Shaping an antibody Fv against a bacterial acyl carrier protein

The site on this bacterial acyl carrier protein posed a mixed chemical problem: aromatic rings lay among acidic side chains and small polar residues. A binder had to cover the rings without leaving the neighbouring carboxylates and hydroxyls stripped of water and short of partners. All structures and binding outcomes described here were computed, not measured.

Target sequence: MSAPEEIEQWVGRTCGDLGLSVVDGATDFFEIGGTSLTATRLIARAEERFGVDALPPEDLYERSTIHQIAETIAKHRGDIAE

Starting Fv: VH: QVQLQESGPGLVKPSETLSLTCTVSGFSVDGLGWHWVRQAPGKGLEWLGVIFFGDGKRYNTPFTSRLTISVDTSKNQFSLKLSSVTAADTAVYYCARRLGPYSDHWGQGTLVTVSS VL: EIVLTQSPDFQSVTPKEKVTITCRASQSVGNNLHWYQQKPDQSPKLLIKHASTLLSGIPSRFSGSGSGTDFTLTINSLEAEDAATYYCQQQNSGTLTFGQGTKLEIK

The predicted pose of the binder on its target:
Amino acid sequence: MSAPEEIEQWVGRTCGDLGLSVVDGATDFFEIGGTSLTATRLIARAEERFGVDALPPEDLYERSTIHQIAETIAKHRGDIAE
Amino acid sequence: QVQLQESGPGLVKPSETLSLTCTVSGFSVDGLGWHWVRQAPGKGLEWLGVIFFGDGKRYNTPFTSRLTISVDTSKNQFSLKLSSVTAADTAVYYCARRLGPYSDHWGQGTLVTVSS
Amino acid sequence: EIVLTQSPDFQSVTPKEKVTITCRASQSVGNNLHWYQQKPDQSPKLLIKHASTLLSGIPSRFSGSGSGTDFTLTINSLEAEDAATYYCQQQNSGTLTFGQGTKLEIK
């Protein structure tokens, strides 16, 4: 499994641990009940796992599907080009 | 059911500050992001700016020196202040809820006219 | 800033016809492109999110397609209540922008 695929799986599981029902990478975090509180928790867990600024708040708000969130984290690590 | 309602003066004199409030019901104002969009008569939609996560903000570039968006959680409201207005600021002003990159609930809109 | 250019600006249409509206982005927005309907004297209403996902309660005659820079909104078998102005919108990075709008009028 590639590093971007591992990150996407991690995002989905982490959203599930926060009480959100993720179906796939096209699932939108806010559509399924994500809020500022769960967004803050997701950001904190992403920083804990992938480093400071792994998931900037503005990027989460603007690119909010599970796949897009994983892309933001992957770009932080240098796993994919911008 | 989430509802948004704009309120404020419908007439503002040139050079003064346009001030509007959006009252949110059915959802906590600190739970998501909120933005203002305006529409000059006969024209398209123009984004003004957004507030999210309590104090995260992004303003459209032409408005960065004149625009302030803020939240009052005790009243479940967010607000717009646009300083130094001219006739070009005459528009219908909408408040709306952001679900990330898009808006699912909109207020009815309120016409603000800038005139002497 | 990402500019969204819609085509056409205006279209006079007959009920039951297929209508296609296009939106072109000046830079790739992936699928971060959304469509709104605004009827006369009403606020905008979200129709389609993420290029192609139809919102609950929106008639199935509406569909969206495209990715990257080229997007379309299609109305299969137009109805009279579809007379409105349609806007595409993006916020893939930075400033949120709308297309200039496409006004549909019933002939």

Residues are numbered sequentially along each chain, not by an antibody scheme. Binder residues are labelled VH or VL, and unlabelled ones belong to the target.

In the starting model, the first VH loop lay against the target's Phe30 and Ser36, the second reached Pro57, Glu58, Tyr61 and Glu62, and the third touched Phe30, Tyr61 and Glu62. VL added contacts with Asp28, Glu31, Glu62 and Gln68. Each design was made from, and compared with, the best sequence so far, called the parent sequence.

Design 1. VH Leu32 was changed to Glu, VL Gln91 to Lys and VL Asn92 to Asp. The leucine had rested on Phe30, the glutamine on Glu62, and the asparagine had grazed Arg63. Here the changes lowered predicted binding and were dropped. No reliable complex emerged, but a carboxylate was plausibly a poor substitute for leucine beside a phenyl ring.

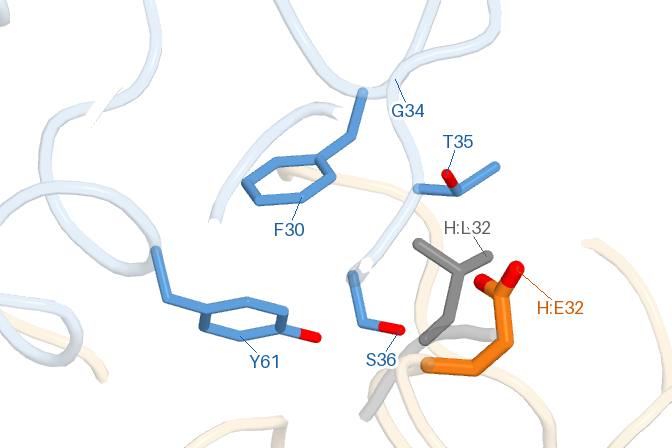
VH Leu32 to Glu near Phe30, Ser36 and Tyr61, with the old side chain gray, the new one orange and target residues blue. Each close-up shows one of several predicted models, with close polar atoms joined by dashes; the text counts only contacts that most of the models share.

Design 2. VH Phe52 to Arg came with VL Asn92 to Val and VL Ser93 to Ala. The phenylalanine had covered Pro57, Glu58 and Tyr61, while the VL pair had brushed Arg63 and Glu62. Judged against the parent sequence, the variant's predicted hold was far looser. Its placement was uncertain, so contacts could not explain the loss, though adding positive charge near an acidic surface evidently guaranteed nothing.

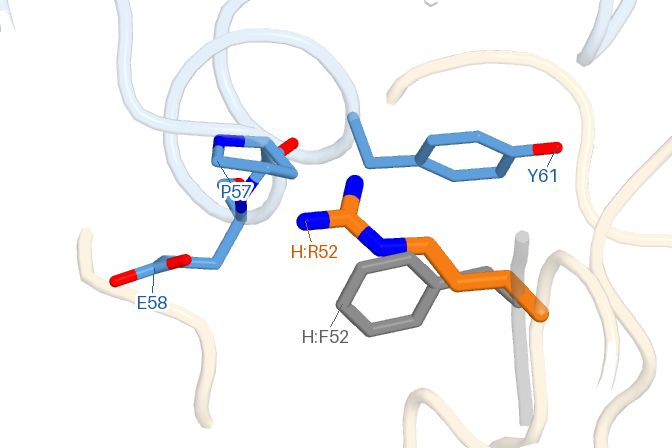
VH Phe52 to Arg, overlaid on the parent's pose beside Pro57, Glu58 and Tyr61.

Design 3. The changes were VH Gly31 to Val, VH Leu32 to Gly and VH Pro101 to Asp. The glycine's backbone had hydrogen-bonded to Ser36, the leucine had met Phe30, and the proline had lain against Glu62. The variant's modelled engagement with the target faded sharply, leaving no dependable arrangement. Uncovering Phe30 and bringing an acid toward Glu62 could each have contributed.

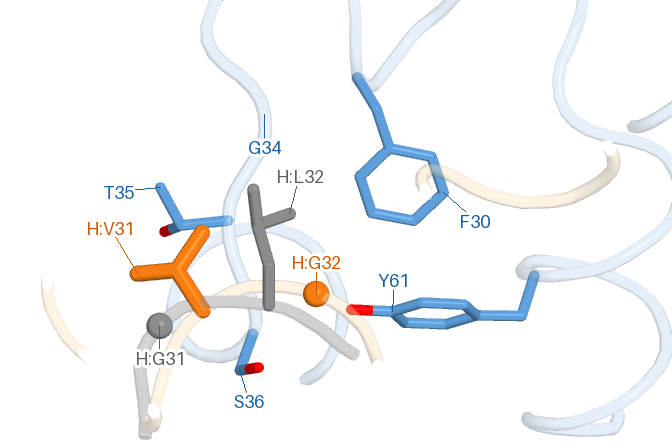
VH Gly31 to Val and VH Leu32 to Gly, set on the parent's pose near Phe30, Thr35 and Ser36.

Design 4. This design combined VH Leu32 to Asn, VH Phe52 to Ala and VL Gln91 to Lys. The leucine had touched Phe30, the phenylalanine Pro57, Glu58 and Tyr61, and the glutamine Glu62. Put simply, the binder was predicted to stick much less tightly. It could not be placed with confidence, perhaps because two nonpolar contacts went with nothing to replace them.

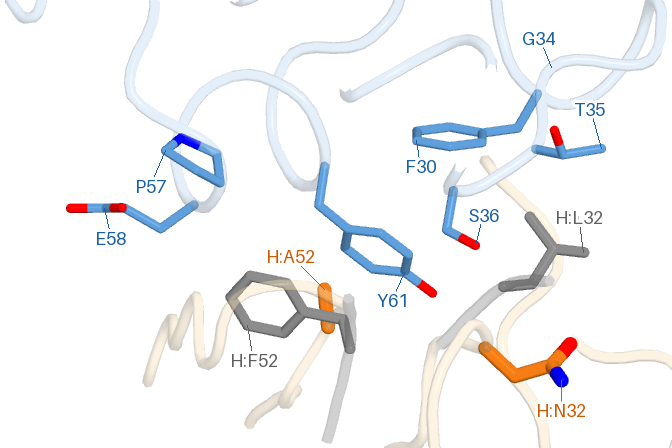
VH Phe52 to Ala and VH Leu32 to Asn, with Phe30, Pro57, Glu58 and Tyr61.

Design 5. VH Leu32 to Phe and VH Leu99 to Asp altered two residues that had leaned on Phe30, while VL Asn31 to Gln lengthened a hydrogen-bond partner of Gln68. The variant's computed binding fell far short of the parent sequence's. Its contacts were unresolved, but crowding Phe30 with a ring and a charge may have spoiled the fit.

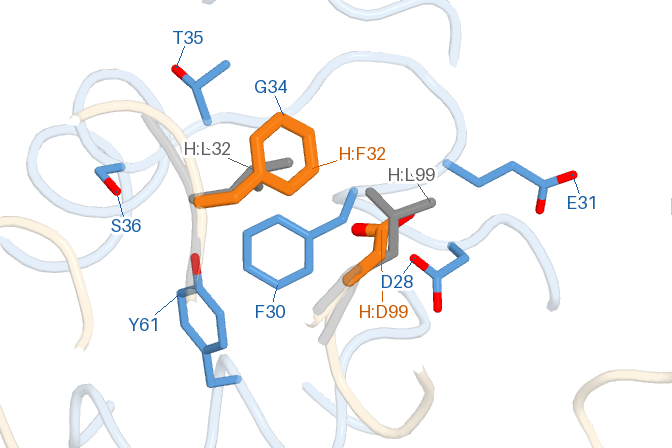
VH Leu32 to Phe and VH Leu99 to Asp, overlaid on the parent's pose around Asp28, Phe30 and Glu31.

Design 6. VH Leu99 was changed to Asp, VH Tyr102 to Ala and VL Lys49 to Thr. The leucine had contacted Phe30, and the tyrosine had skimmed Glu31, with which the lysine, a framework residue, formed a salt bridge. Predicted binding was far down on the parent sequence. No trustworthy structure resulted, though removing a positive charge and adding a negative one near Glu31 was probably unfavorable.

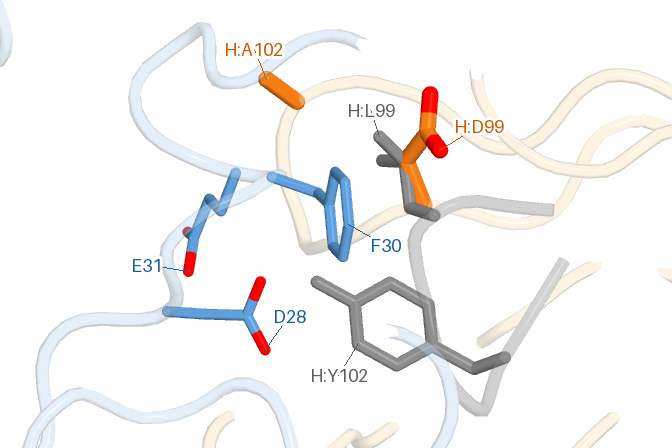
VH Leu99 to Asp and VH Tyr102 to Ala, set on the parent's pose by Asp28, Phe30 and Glu31.

Design 7. VH Arg98 to Glu accompanied VL Asn92 to Tyr and VL Ser93 to Asp. The arginine had lain along Tyr61, and the VL residues had made glancing contact with Arg63 and Glu62. Here the changes greatly lowered expected binding. Without a credible complex, the effects of two new acids and a bulky ring could not be separated.

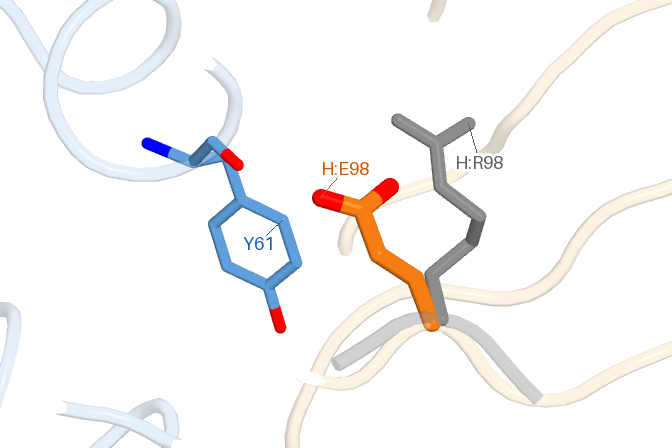
VH Arg98 to Glu, overlaid on the parent's pose next to Tyr61.

Design 8. The changes were VH Phe52 to Ala, VL Gln91 to Lys and VL Ser93 to Asn. The ring had covered Pro57, Glu58 and Tyr61, and both VL residues had met Glu62, the serine only faintly. Against the parent sequence, the modelled hold was much looser. The binding geometry was unclear, but uncompensated loss of an aromatic partner for Tyr61 was a possible cause.

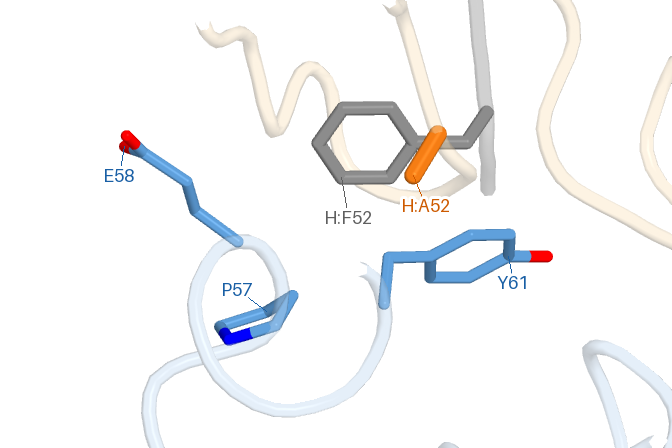
VH Phe52 to Ala beside Pro57, Glu58 and Tyr61.

Design 9. VH Gly31 was changed to Asp, VH Phe52 to Ala and VH Gly56 to Tyr. The first had bonded to Ser36 through its backbone, the second had covered Pro57, Glu58 and Tyr61, and the third had lacked any consistent contact. Predicted engagement intensified, and this design became the parent sequence. VH Tyr56 lay across Glu58, Tyr61 and Glu62 and hydrogen-bonded to Glu62, while VH Ala52 made no lasting contact. VH Asp31 fitted against Thr35 and Ser36, bonding to the serine's backbone. The binder shifted, giving up backbone hydrogen bonds from VH Asp30 and VH Gly33 and the contact of VH Phe53 with Pro57. The tyrosine plausibly took over the missing ring's role and added a hydroxyl suited to a carboxylate, although no change was tested alone.

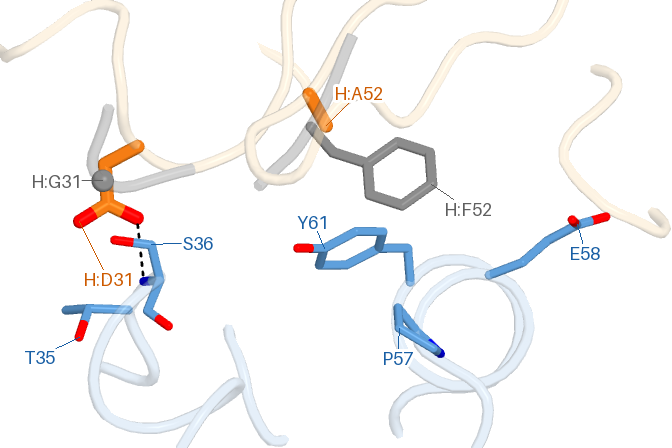
VH Gly31 to Asp and VH Phe52 to Ala, with Thr35, Ser36, Pro57, Glu58 and Tyr61.

Design 10. This design combined VH Asp31 to Gly, VH Leu32 to Thr and VH Arg98 to Asp. The aspartate had met Thr35 and Ser36, the leucine Phe30, and the arginine had rested on Tyr61 and bonded to its backbone. In short, the binder was expected to stick far less tightly. No clear complex was obtained, but trimming two neighbours in the first VH loop may have loosened its grip.

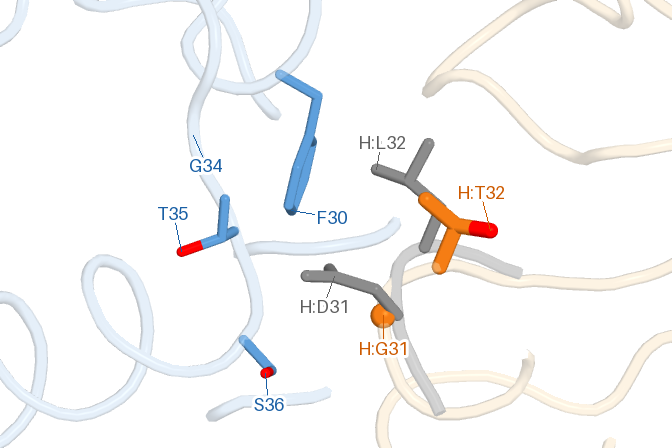
VH Asp31 to Gly and VH Leu32 to Thr, set on the parent's pose near Phe30, Thr35 and Ser36.

Design 11. VH Gly100 to Val came with VH Tyr102 to His and VL Lys49 to Phe. The glycine had grazed Phe30, while the tyrosine and lysine had held Glu31 by a hydrogen bond and a salt bridge. The variant's predicted binding underperformed the parent sequence. It docked differently, with VH Val100 on His67, VH His102 on Pro4 and Glu5, and VL Phe49 on Ala26 and His67. Losing two partners of Glu31 may have released it from its earlier position.

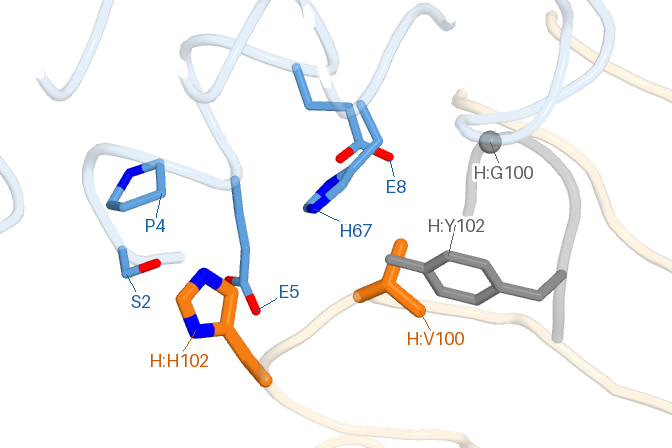
VH Tyr102 to His and VH Gly100 to Val near Pro4, Glu5 and His67, with the parent overlaid on the variant's pose.

Design 12. The changes were VH Asp30 to Glu, VH Tyr56 to Arg and VL Lys49 to Pro. The aspartate had brushed Ser36, the tyrosine had spanned Glu58, Tyr61 and Glu62, and the lysine had paired with Glu31. Computed binding was steeply down versus the parent sequence. The new contacts were unknown, but both acidic patches probably lost a partner, and proline may have strained the framework.

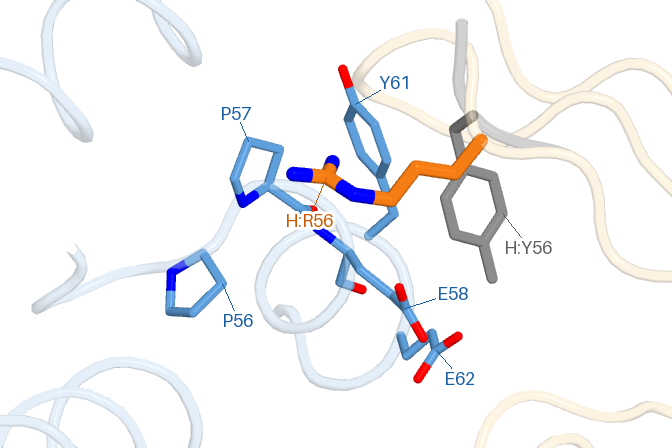
VH Tyr56 to Arg, set on the parent's pose beside Glu58, Tyr61 and Glu62.

Design 13. VH Arg98 was changed to Asp, VL Gln91 to Lys and VL Ser93 to Asn. The arginine had lain on Tyr61 and bonded to its backbone, and both VL residues had only just reached Glu62. Here the changes greatly raised predicted binding, and all three entered the parent sequence. VH Asp98 hydrogen-bonded to Tyr61, which VL Lys91 grazed, and VL Asn93 brushed Glu62 and Arg63. Elsewhere, VH Asp30 regained its backbone bond to Ser36, VH Asp31 rearranged its bonding to include a backbone-to-backbone link with that serine, and VH Pro101 met Glu31, while VH Phe53 left Tyr61. A shorter side chain at VH 98 may have let the loops settle better. Yet each change had already appeared in a losing design, so the benefit seemed to depend on the surrounding residues.

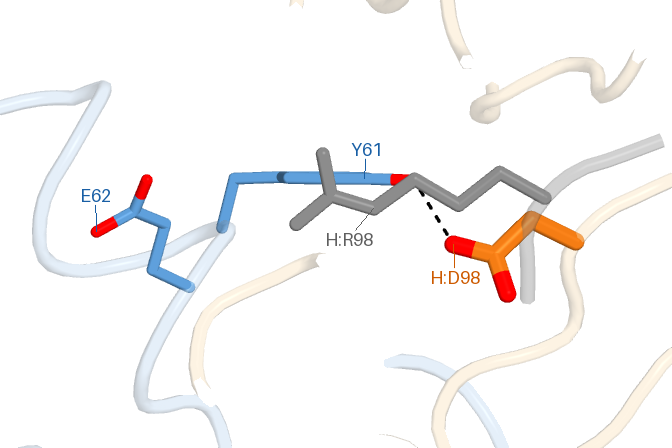
VH Arg98 to Asp beside Tyr61 and Glu62.

Design 14. This design combined VH Asp31 to Gly, VH Asp98 to Arg and VL Asn93 to Asp. The first had engaged Thr35 and Ser36, the second had bonded to Tyr61, and the third had skimmed Glu62 and Arg63. Judged against the parent sequence, the predicted hold was far looser. The glycine kept only the backbone link to Ser36, the arginine returned to Tyr61, and VL Asp93 stayed peripheral. VH Phe53 regained Tyr61 and VL Lys91 bonded to the Glu62 backbone, but VH Pro101 left Asp28 and VL Lys49 lost its salt bridge to Glu31. The losses apparently outweighed the gains.

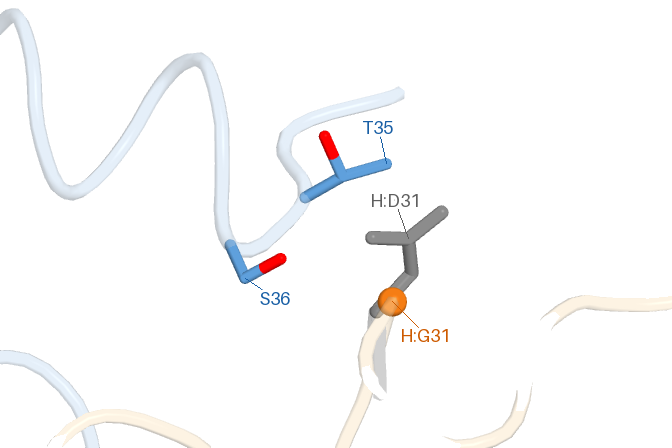
VH Asp31 to Gly next to Thr35 and Ser36.

Design 15. VH Asp31 to Gly accompanied VH Leu32 to Asn and VH Pro101 to Ser. The aspartate had held Thr35 and Ser36, the leucine Phe30, and the proline Asp28 and Glu31. Modelled engagement faded markedly. The glycine and asparagine merely grazed the target and the serine made no stable contact, although VH Phe53 reached Leu60 and Tyr61 and VH Leu99 reached Glu31. Smaller or more polar side chains probably left the stretch from Asp28 to Ser36 poorly covered.

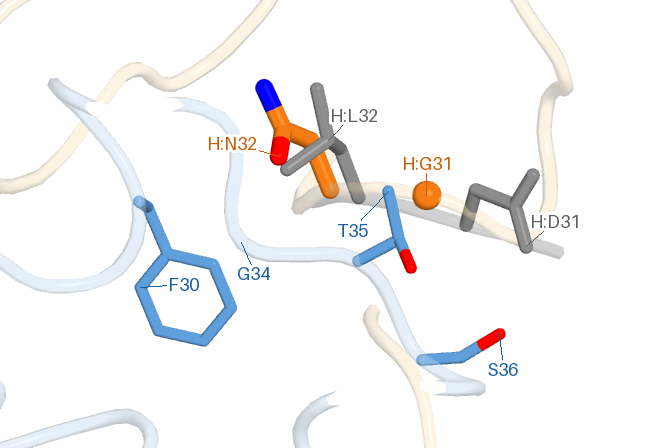
VH Asp31 to Gly and VH Leu32 to Asn, with Phe30, Gly34, Thr35 and Ser36.

Design 16. VH Phe53 was changed to Asp, VH Tyr56 to Asp and VH Leu99 to Phe. The phenylalanine had sat against Phe30, Ser36 and Ala39, the tyrosine against Glu58, Tyr61 and Glu62, and the leucine lightly against Asp28, Phe30 and Glu31. Put simply, the binder was predicted to stick far less tightly. It found no convincing position, and exchanging two rings for carboxylates probably cost packing while repelling the target's acids.

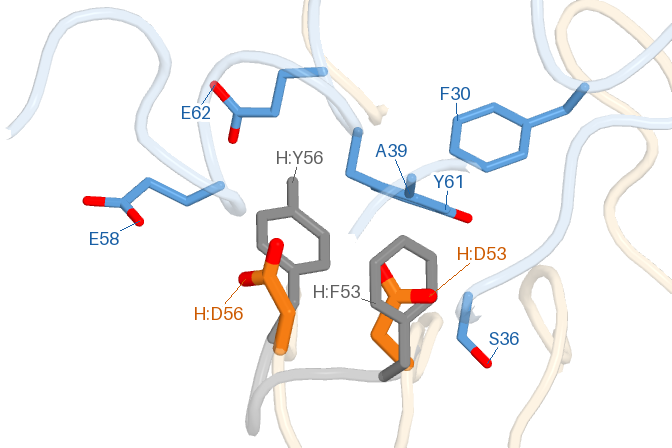
VH Phe53 to Asp and VH Tyr56 to Asp, overlaid on the parent's pose near Phe30, Ala39, Glu58, Tyr61 and Glu62.

Design 17. The changes were VH Leu32 to Ile, VH Phe53 to Trp and VL Asn93 to Ser. Both VH residues had touched Phe30, the phenylalanine also Ser36 and Ala39, and the asparagine had brushed Glu62 and Arg63. The variant's computed binding underperformed the parent sequence. The isoleucine kept Phe30, the tryptophan added Pro57 and Leu60 to the old ring's contacts, and the serine grazed Glu62. These contacts did not explain the decline, a reminder that touching more need not mean fitting better.

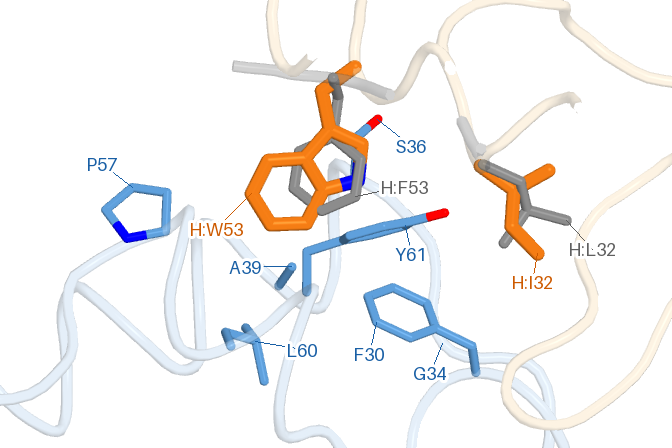
VH Phe53 to Trp and VH Leu32 to Ile among Phe30, Ser36, Ala39, Pro57 and Leu60.

Design 18. VH Leu32 to Val came with VL Lys49 to Gly and VL Asn93 to Gln. The leucine had rested on Phe30, the lysine had paired with Glu31, and the asparagine had skimmed Glu62 and Arg63. Predicted binding was far down versus the parent sequence. No reliable structure emerged, but a shorter reach toward Phe30 and the missing salt bridge were plausible causes.

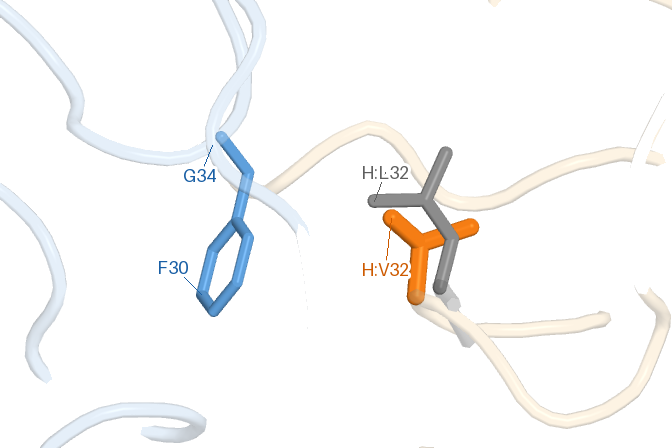
VH Leu32 to Val beside Phe30 and Gly34.

Design 13 was the best overall, with a confidently modelled interface and far better predicted binding than the start. It carried VH Gly31 to Asp, VH Phe52 to Ala, VH Gly56 to Tyr, VH Arg98 to Asp, VL Gln91 to Lys and VL Ser93 to Asn.

Final Fv: VH: QVQLQESGPGLVKPSETLSLTCTVSGFSVDDLGWHWVRQAPGKGLEWLGVIAFGDYKRYNTPFTSRLTISVDTSKNQFSLKLSSVTAADTAVYYCARDLGPYSDHWGQGTLVTVSS VL: EIVLTQSPDFQSVTPKEKVTITCRASQSVGNNLHWYQQKPDQSPKLLIKHASTLLSGIPSRFSGSGSGTDFTLTINSLEAEDAATYYCQQKNNGTLTFGQGTKLEIK

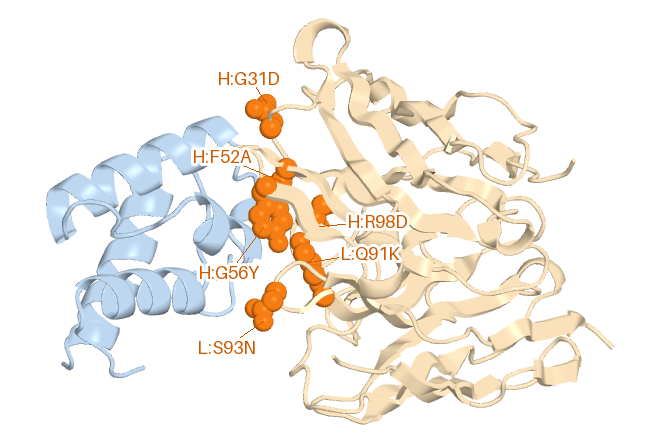
The whole final complex, with the target pale blue, the binder pale orange and side chains that differ from the start as orange spheres.

Because changes always came in groups, the target's preferences at single positions remained inferences. The predictions favored nonpolar cover for Phe30 from VH Leu32 and VH Phe53, beside an aspartate at VH 31 that fitted Thr35 and, with the VH Asp30 backbone, hydrogen-bonded to Ser36. Around Tyr61 they favored a tyrosine at VH 56, a small alanine at VH 52 and a hydrogen-bonding aspartate at VH 98, the last in company with VL Lys91 and VL Asn93. The acids were best met by donors and positive charges: VH Tyr56 and VH Arg58 for Glu62, and VH Tyr102, VL Lys49 and VL His50 for Glu31, with VH Pro101 lying against Asp28 and Glu31.

The predictions disfavored every design that replaced VH Leu32 or VL Lys49, as well as those that removed the ring at VH 52 without supplying one at VH 56, or put aspartate at VH 53, 56, 99 or 101. On this acidic target, they favored added carboxylates only where a neutral hydrogen-bond partner, Ser36 or Tyr61, lay within reach.